Antibody mutations at the interface with a DMP19 domain protein

The target was the DNA mimic protein DMP19 C-terminal domain-containing protein from Oscillospiraceae.

Target sequence: MKWFDGSELDVKQFTGESLCEKLSLEMWDSDSEQRAEFPDFIQSAMCIIDFDTITSMEGFSTPFFGEYTPEYYAQIIAAFRVIGDAQDADILAEALRLDAQYQEMSDSAADDAESDRLSDELSEKLSELETGLYLNTDADMWAMLYRWLDENLQKL

Starting antibody Fv, numbered sequentially along each chain: VH: EVKLVESGGGLVKPGGSLKLSCAASGFEFKTKGMSWVRQTPEKRLEWVATILPPGDLKYSLDSVKGRFTFFRDNARNTLYLQMSSLRSEDTAMYFCSRAVYLFILDYWGQGTLVTVSS VL: DVLMTQTPLSLPVGLGDQASISCRSSQSLVYRFGILLFEWYLQKPGQSPKLLIYKASDRFSGVPDRFSGSGSGTDFTLKISRVEAEDLGVYYCFQSMFFPLTFGGGTKLEIK

The two are predicted to dock like this:
């Protein structure tokens, strides 16, 4: 397949783990058009690596305040579900619902003091959700992703 | 040959606004990250902002959020920094840089000077 | 914020001498797969910064092999085996793992 640098790559030569290692930095030299040309199972891996990278650098709550669109965030949630990680997918789905709810309440806020209070409430709720994510638990999301990739690579 | 050229710097009073541009050439602009880095009069380097190509993801210093807006025009191969509510501590040489493999700043422009003074 | 502490602040050397510059981060910079998200930049007098070393030890294109980088997660070293006149300037370390991305305060390499 055509890799990000325009070279031809035989992805069947990779394991799930070694493919994630290659993607981890190289996928960032691409646009959405190039990413969409990859097989769906690789696009799912890129969504998870994207989420893991940015959340590790910024913390959990930042992506909801302007870094990801709701549509892309829904794609990330679907990626966690497809690899079998329902717990993280459910946490992210709840975070997305809360963000939408608090955005609507904030749009109707009477003044800056009410808007600030709503922002603080959302931040507290997101912090509580964050404690259940794989990043902060013994859950092995990476093992799920590697196994999912190994299975899909064998089907090529 | 990768080339980055900043422009739009100048002298502005506190509270004022300024728009910086970075013209890029010699690479496929839309597939690379772009960053703004500033250098204070004391020669400290301070990362300001990065825009990443997948979905134009934007990251910036908290101190400039709400005051600075940054964006790219892929058709013109140009990165922009719109600065408002400028403060004296924003006085710096502003560089644009190409970011690869996330945030590795491999090529830098020559910089454009912003001075915020009464 | 991740604090990047460089030592020394100023390093006078003779041409042909070996130079060693240290940078310490307040947090580990080990990313997934053992990748170190740490860079060295050189700013020569009157110029913009230029990338020397990325991922702690990889030389950027065109950088002479007298430059070598090493690190262990929080402690990083840049070595110049034989200092030449074009190596003079200010060296900055940089971490690219945690927001805000942060530079060290700089080390000025200058002639004795």

All structures and binding outcomes here were computed, and none was measured in an experiment.

The first design combined light-chain Y31F and S96K. Tyr31 had hydrogen-bonded to target Thr53, while Ser96 only grazed target Met57. Predicted binding was essentially unchanged, so the starting design was kept. Phe31 rested against Thr53, Lys96 stayed marginal, and light-chain Arg32 gained a hydrogen bond to target Ser24. The tyrosine hydroxyl appeared dispensable.

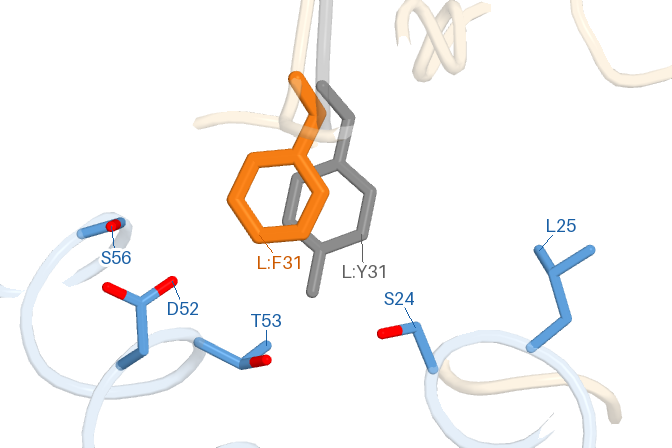
Light-chain Y31F near target Asp52 and Thr53, with the old side chain gray, the new one orange and target residues blue. Dashes in these pictures mark polar contacts in a single prediction; the text goes by what most predictions agree on, which may be fewer bonds.

Next came heavy-chain V100I with light-chain F99A. Val100 had touched target Asp29, and Phe99 had lain against target Met57 and Glu58. The pair was predicted to bind about as well as the start and was not kept. Ile100 preserved the Asp29 contact, Ala99 hardly reached Met57, and light-chain Tyr31 picked up target Leu25, perhaps compensating.

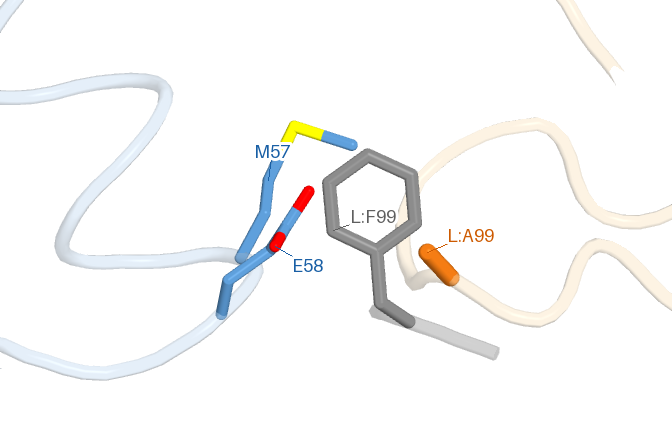
Light-chain F99A beside target Met57 and Glu58.

Heavy-chain T31G and K32Y altered CDR-H1, where Thr31 had both packed against target Ser30 and shared a backbone hydrogen bond with it, and Lys32 had touched target Asp29. The result was a large predicted loss. Gly31 kept only the backbone bond, Tyr32 still met Asp29, and heavy-chain Tyr101 and light-chain Phe33 lost some packing. Added flexibility or the removal of a positive charge beside an aspartate could have been responsible.

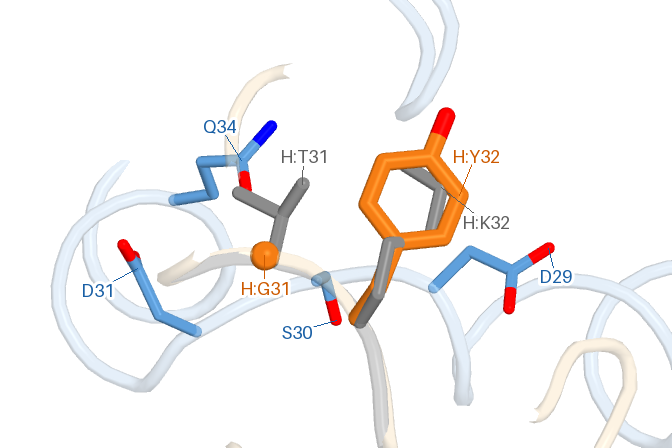
Heavy-chain T31G and K32Y with target Asp29, Ser30 and Asp31.

Heavy-chain L102F changed a CDR-H3 leucine nestled against target Leu25, Trp28 and Thr53. This design was predicted to bind worse. Phe102 retained those neighbours and added target Ser24, so the contacts did not explain the loss, though the ring may have fitted less comfortably.

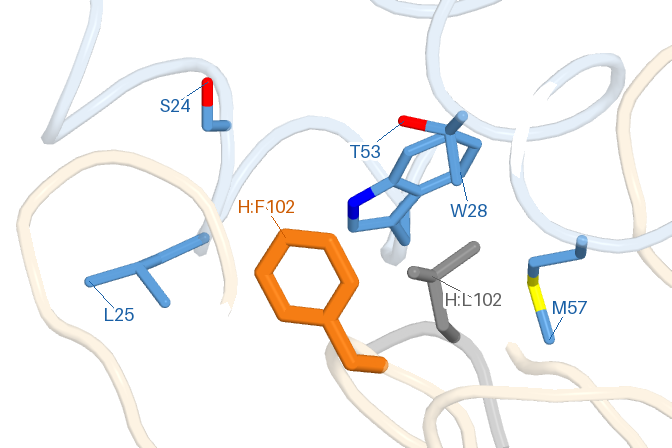
Heavy-chain L102F among target Ser24, Leu25, Trp28 and Thr53.

Heavy-chain P54E was paired with light-chain F33R. Pro54 had rested on target Arg35, and Phe33 on target Cys20, Glu21 and Ser24. Predicted binding was sharply reduced. Glu54 hydrogen-bonded to the backbone of target Ser32 but sat close to target Asp31, while Arg33 traded the ring's packing for a hydrogen bond to Ser24. Repulsion between the acids and lost helix coverage were both plausible causes.

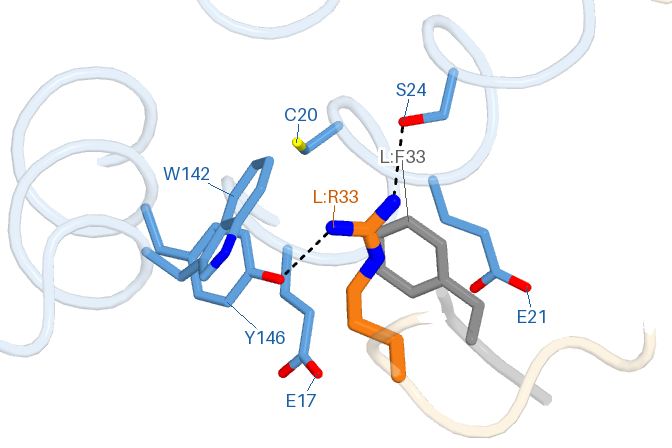
Light-chain F33R near target Cys20, Glu21 and Ser24.

Heavy-chain L57V and F103Y followed. Leu57 had contacted target Glu67 and Tyr68, and Phe103 target Met57. Together the mutations were predicted to destabilize the complex. Both new residues kept those partners, but heavy-chain Tyr101 stopped packing against target Glu26 and Asp29, suggesting an indirect disturbance of CDR-H3.

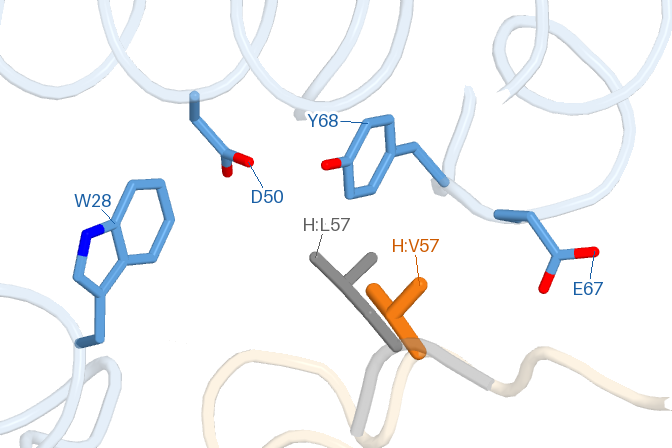
Heavy-chain L57V beside target Glu67 and Tyr68.

Heavy-chain P53G and Y101D replaced a proline touching target Ser30 and a tyrosine spread across target Leu25, Glu26 and Asp29. Predicted binding was reduced. Gly53 made little contact, and Asp101 kept the backbone hydrogen bond to Asp29 but lost the ring's packing and brought like charges together. That probably suited this acidic patch poorly, although the glycine may also have contributed.

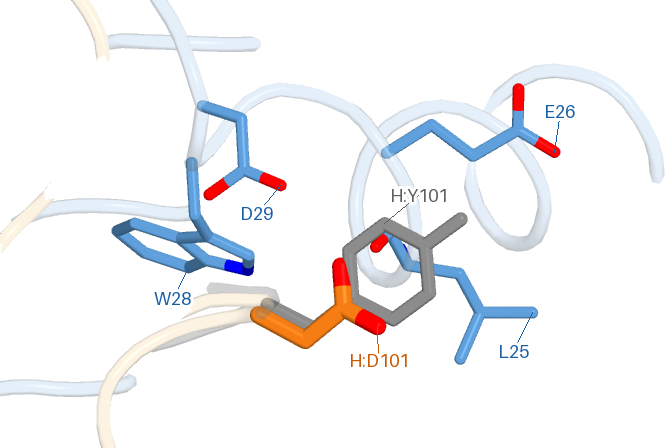
Heavy-chain Y101D with target Leu25, Glu26 and Asp29.

Light-chain R32G was tried alone. This CDR-L1 arginine had formed a salt bridge with target Asp52 and leaned on target Trp142. The design was predicted to bind far worse. Gly32 had no lasting contact with the target, suggesting that arginine's charge, its reach or both mattered. Glycine may also have loosened the loop.

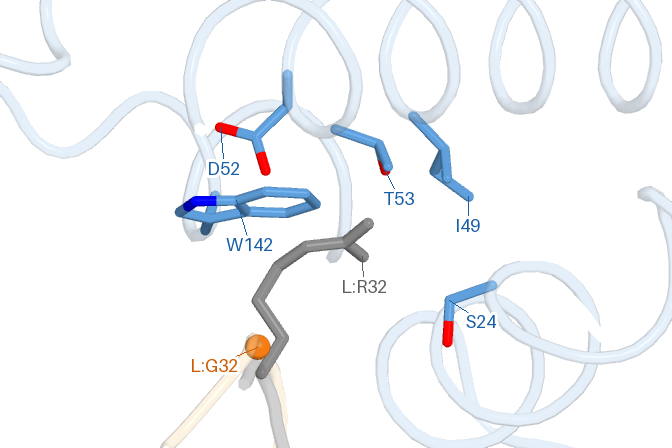
Light-chain R32G near target Asp52 and Trp142.

Another design combined heavy-chain Y101K with light-chain R32F, changing the tyrosine on target Leu25, Glu26 and Asp29 and the arginine on target Asp52 and Trp142. The predicted loss was large. The antibody could not be placed reliably, so no new contacts could be read. Losing Arg32 was a reasonable suspect given the previous design, but its effect could not be separated from that of losing Tyr101.

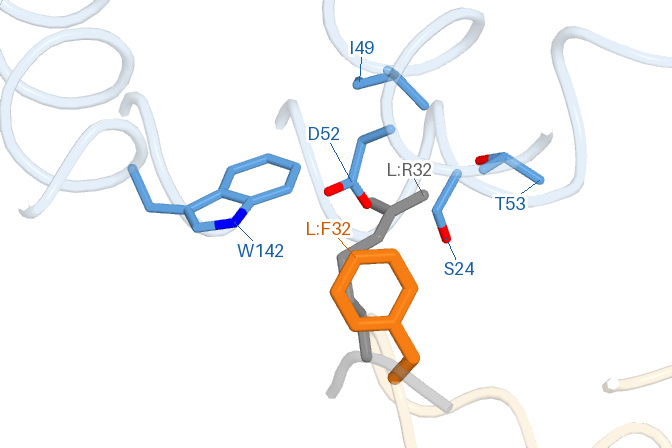
Light-chain R32F laid onto the earlier design's pose, near target Asp52 and Trp142.

Light-chain F33N exchanged the ring lying on target Cys20, Glu21 and Ser24 for a small amide. It was predicted to bind worse. Asn33 touched Glu21 and hydrogen-bonded to target Tyr146. As with arginine at this position, a new polar bond seemed a poor substitute for broad packing on the helix.

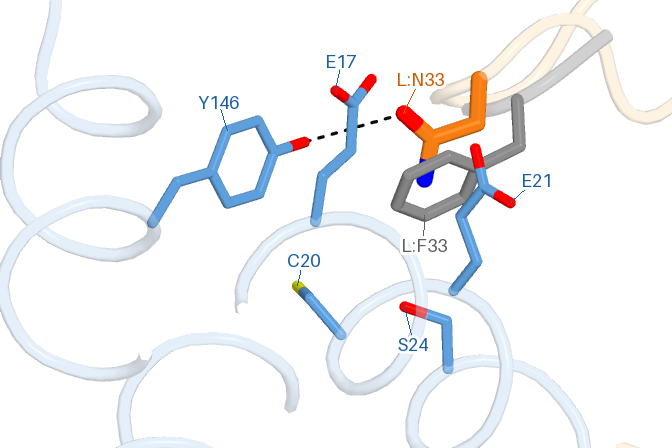
Light-chain F33N with target Cys20, Glu21, Ser24 and Tyr146.

Heavy-chain T31Y enlarged the residue that met target Ser30 through packing and a backbone hydrogen bond. Predicted binding stayed about level, and the mutation was set aside. Tyr31 kept both interactions and reached target Asp31 and Gln34. Heavy-chain Lys32 swapped packing for a salt bridge with target Asp29, but heavy-chain Lys30 lost its bridge to Asp31 and heavy-chain Val100 its contact with Asp29. These shifts may have cancelled out.

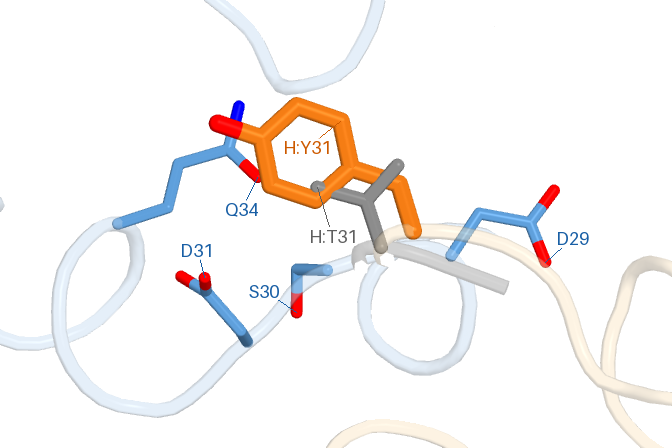
Heavy-chain T31Y beside target Ser30, Asp31 and Gln34.

Light-chain F99A then appeared alone, removing the CDR-L3 ring from target Met57 and Glu58. There was no clear predicted gain or loss, and the start remained the best design so far. Ala99 only brushed Met57, while light-chain Phe33 gained contact with target Glu17. Despite sitting in the interface, Phe99 apparently contributed little.

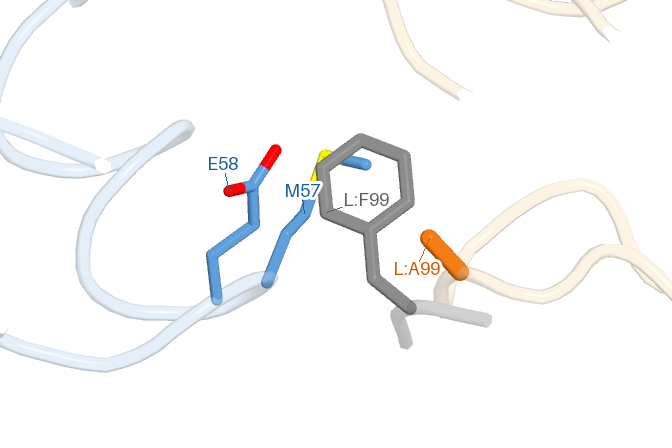
Light-chain F99A with target Met57 and Glu58.

Heavy-chain L57Q put an amide in place of the CDR-H2 leucine that touched target Glu67 and Tyr68. Predicted binding improved, making this the best design so far. Gln57 stayed against Tyr68 and hydrogen-bonded to target Asp50, and light-chain Tyr31 added packing on target Thr53. Glutamine probably suited this acidic area because it can donate a hydrogen bond, which neither leucine nor valine side chains can do.

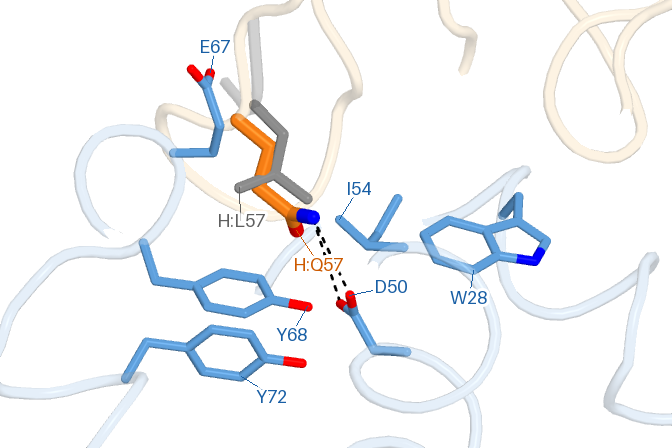
Heavy-chain L57Q among target Asp50, Glu67 and Tyr68.

With L57Q carried forward, light-chain Y31R and M97R were added. Tyr31 had packed against and hydrogen-bonded to target Thr53, whereas Met97 scarcely met target Met57. The pair was predicted to stabilize the complex and was kept. Arg31 hydrogen-bonded to the backbone of target Ser24, and Arg97 to both the backbone and side chain of target Ser56. Heavy-chain Gln57 gained contact with target Glu67, while heavy-chain Leu52 and Tyr101 lost some packing. The new bonds and extra positive charge facing an acidic protein likely helped, though neither mutation was tested alone.

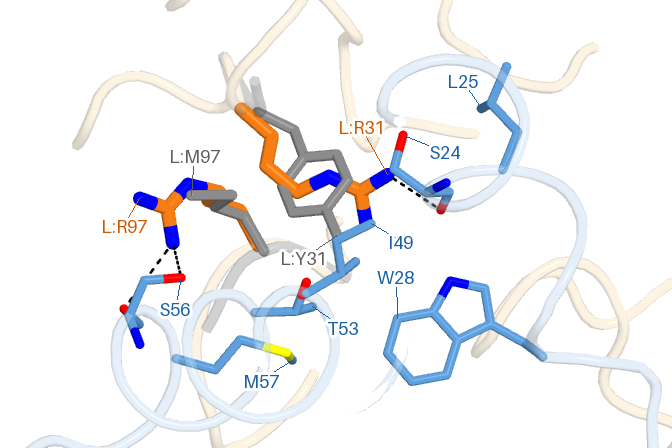
Light-chain Y31R and M97R with target Ser24, Thr53, Ser56 and Met57.

The best design overall carried heavy-chain L57Q and light-chain Y31R and M97R. It had a confidently modelled interface and was predicted to bind far better than the start.

Final sequence: VH: EVKLVESGGGLVKPGGSLKLSCAASGFEFKTKGMSWVRQTPEKRLEWVATILPPGDQKYSLDSVKGRFTFFRDNARNTLYLQMSSLRSEDTAMYFCSRAVYLFILDYWGQGTLVTVSS VL: DVLMTQTPLSLPVGLGDQASISCRSSQSLVRRFGILLFEWYLQKPGQSPKLLIYKASDRFSGVPDRFSGSGSGTDFTLKISRVEAEDLGVYYCFQSRFFPLTFGGGTKLEIK

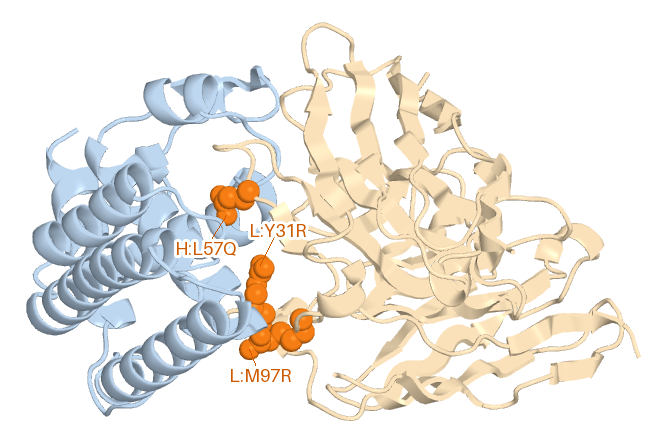
The whole final complex, with the target pale blue, the antibody pale orange and the side chains of heavy-chain L57Q and light-chain Y31R and M97R as orange spheres.

Against this target, the predictions favored long hydrogen-bond donors alongside preserved hydrophobic packing. On the light chain, that meant arginines at 31 and 97 together, an aromatic ring at 33 against the target's Cys20 to Ser24 stretch, and arginine at 32. In the final model Arg32 met target Trp142 and Tyr146 rather than Asp52, so its value may extend beyond a salt bridge. On the heavy chain, they favored leucine at 102 against target Trp28 and glutamine at 57 beside target Glu67 and Tyr68, although its Asp50 bond was absent from the final model. Paired mutations gave weaker support for keeping heavy-chain Lys32 and Tyr101, while heavy-chain 31 tolerated tyrosine and light-chain 99 tolerated alanine. The predictions argued against glycine in the contacting loops, extra bulk at heavy-chain 102, trading the light-chain Phe33 ring for a polar group and, more tentatively, placing acids near target Asp29 or Asp31.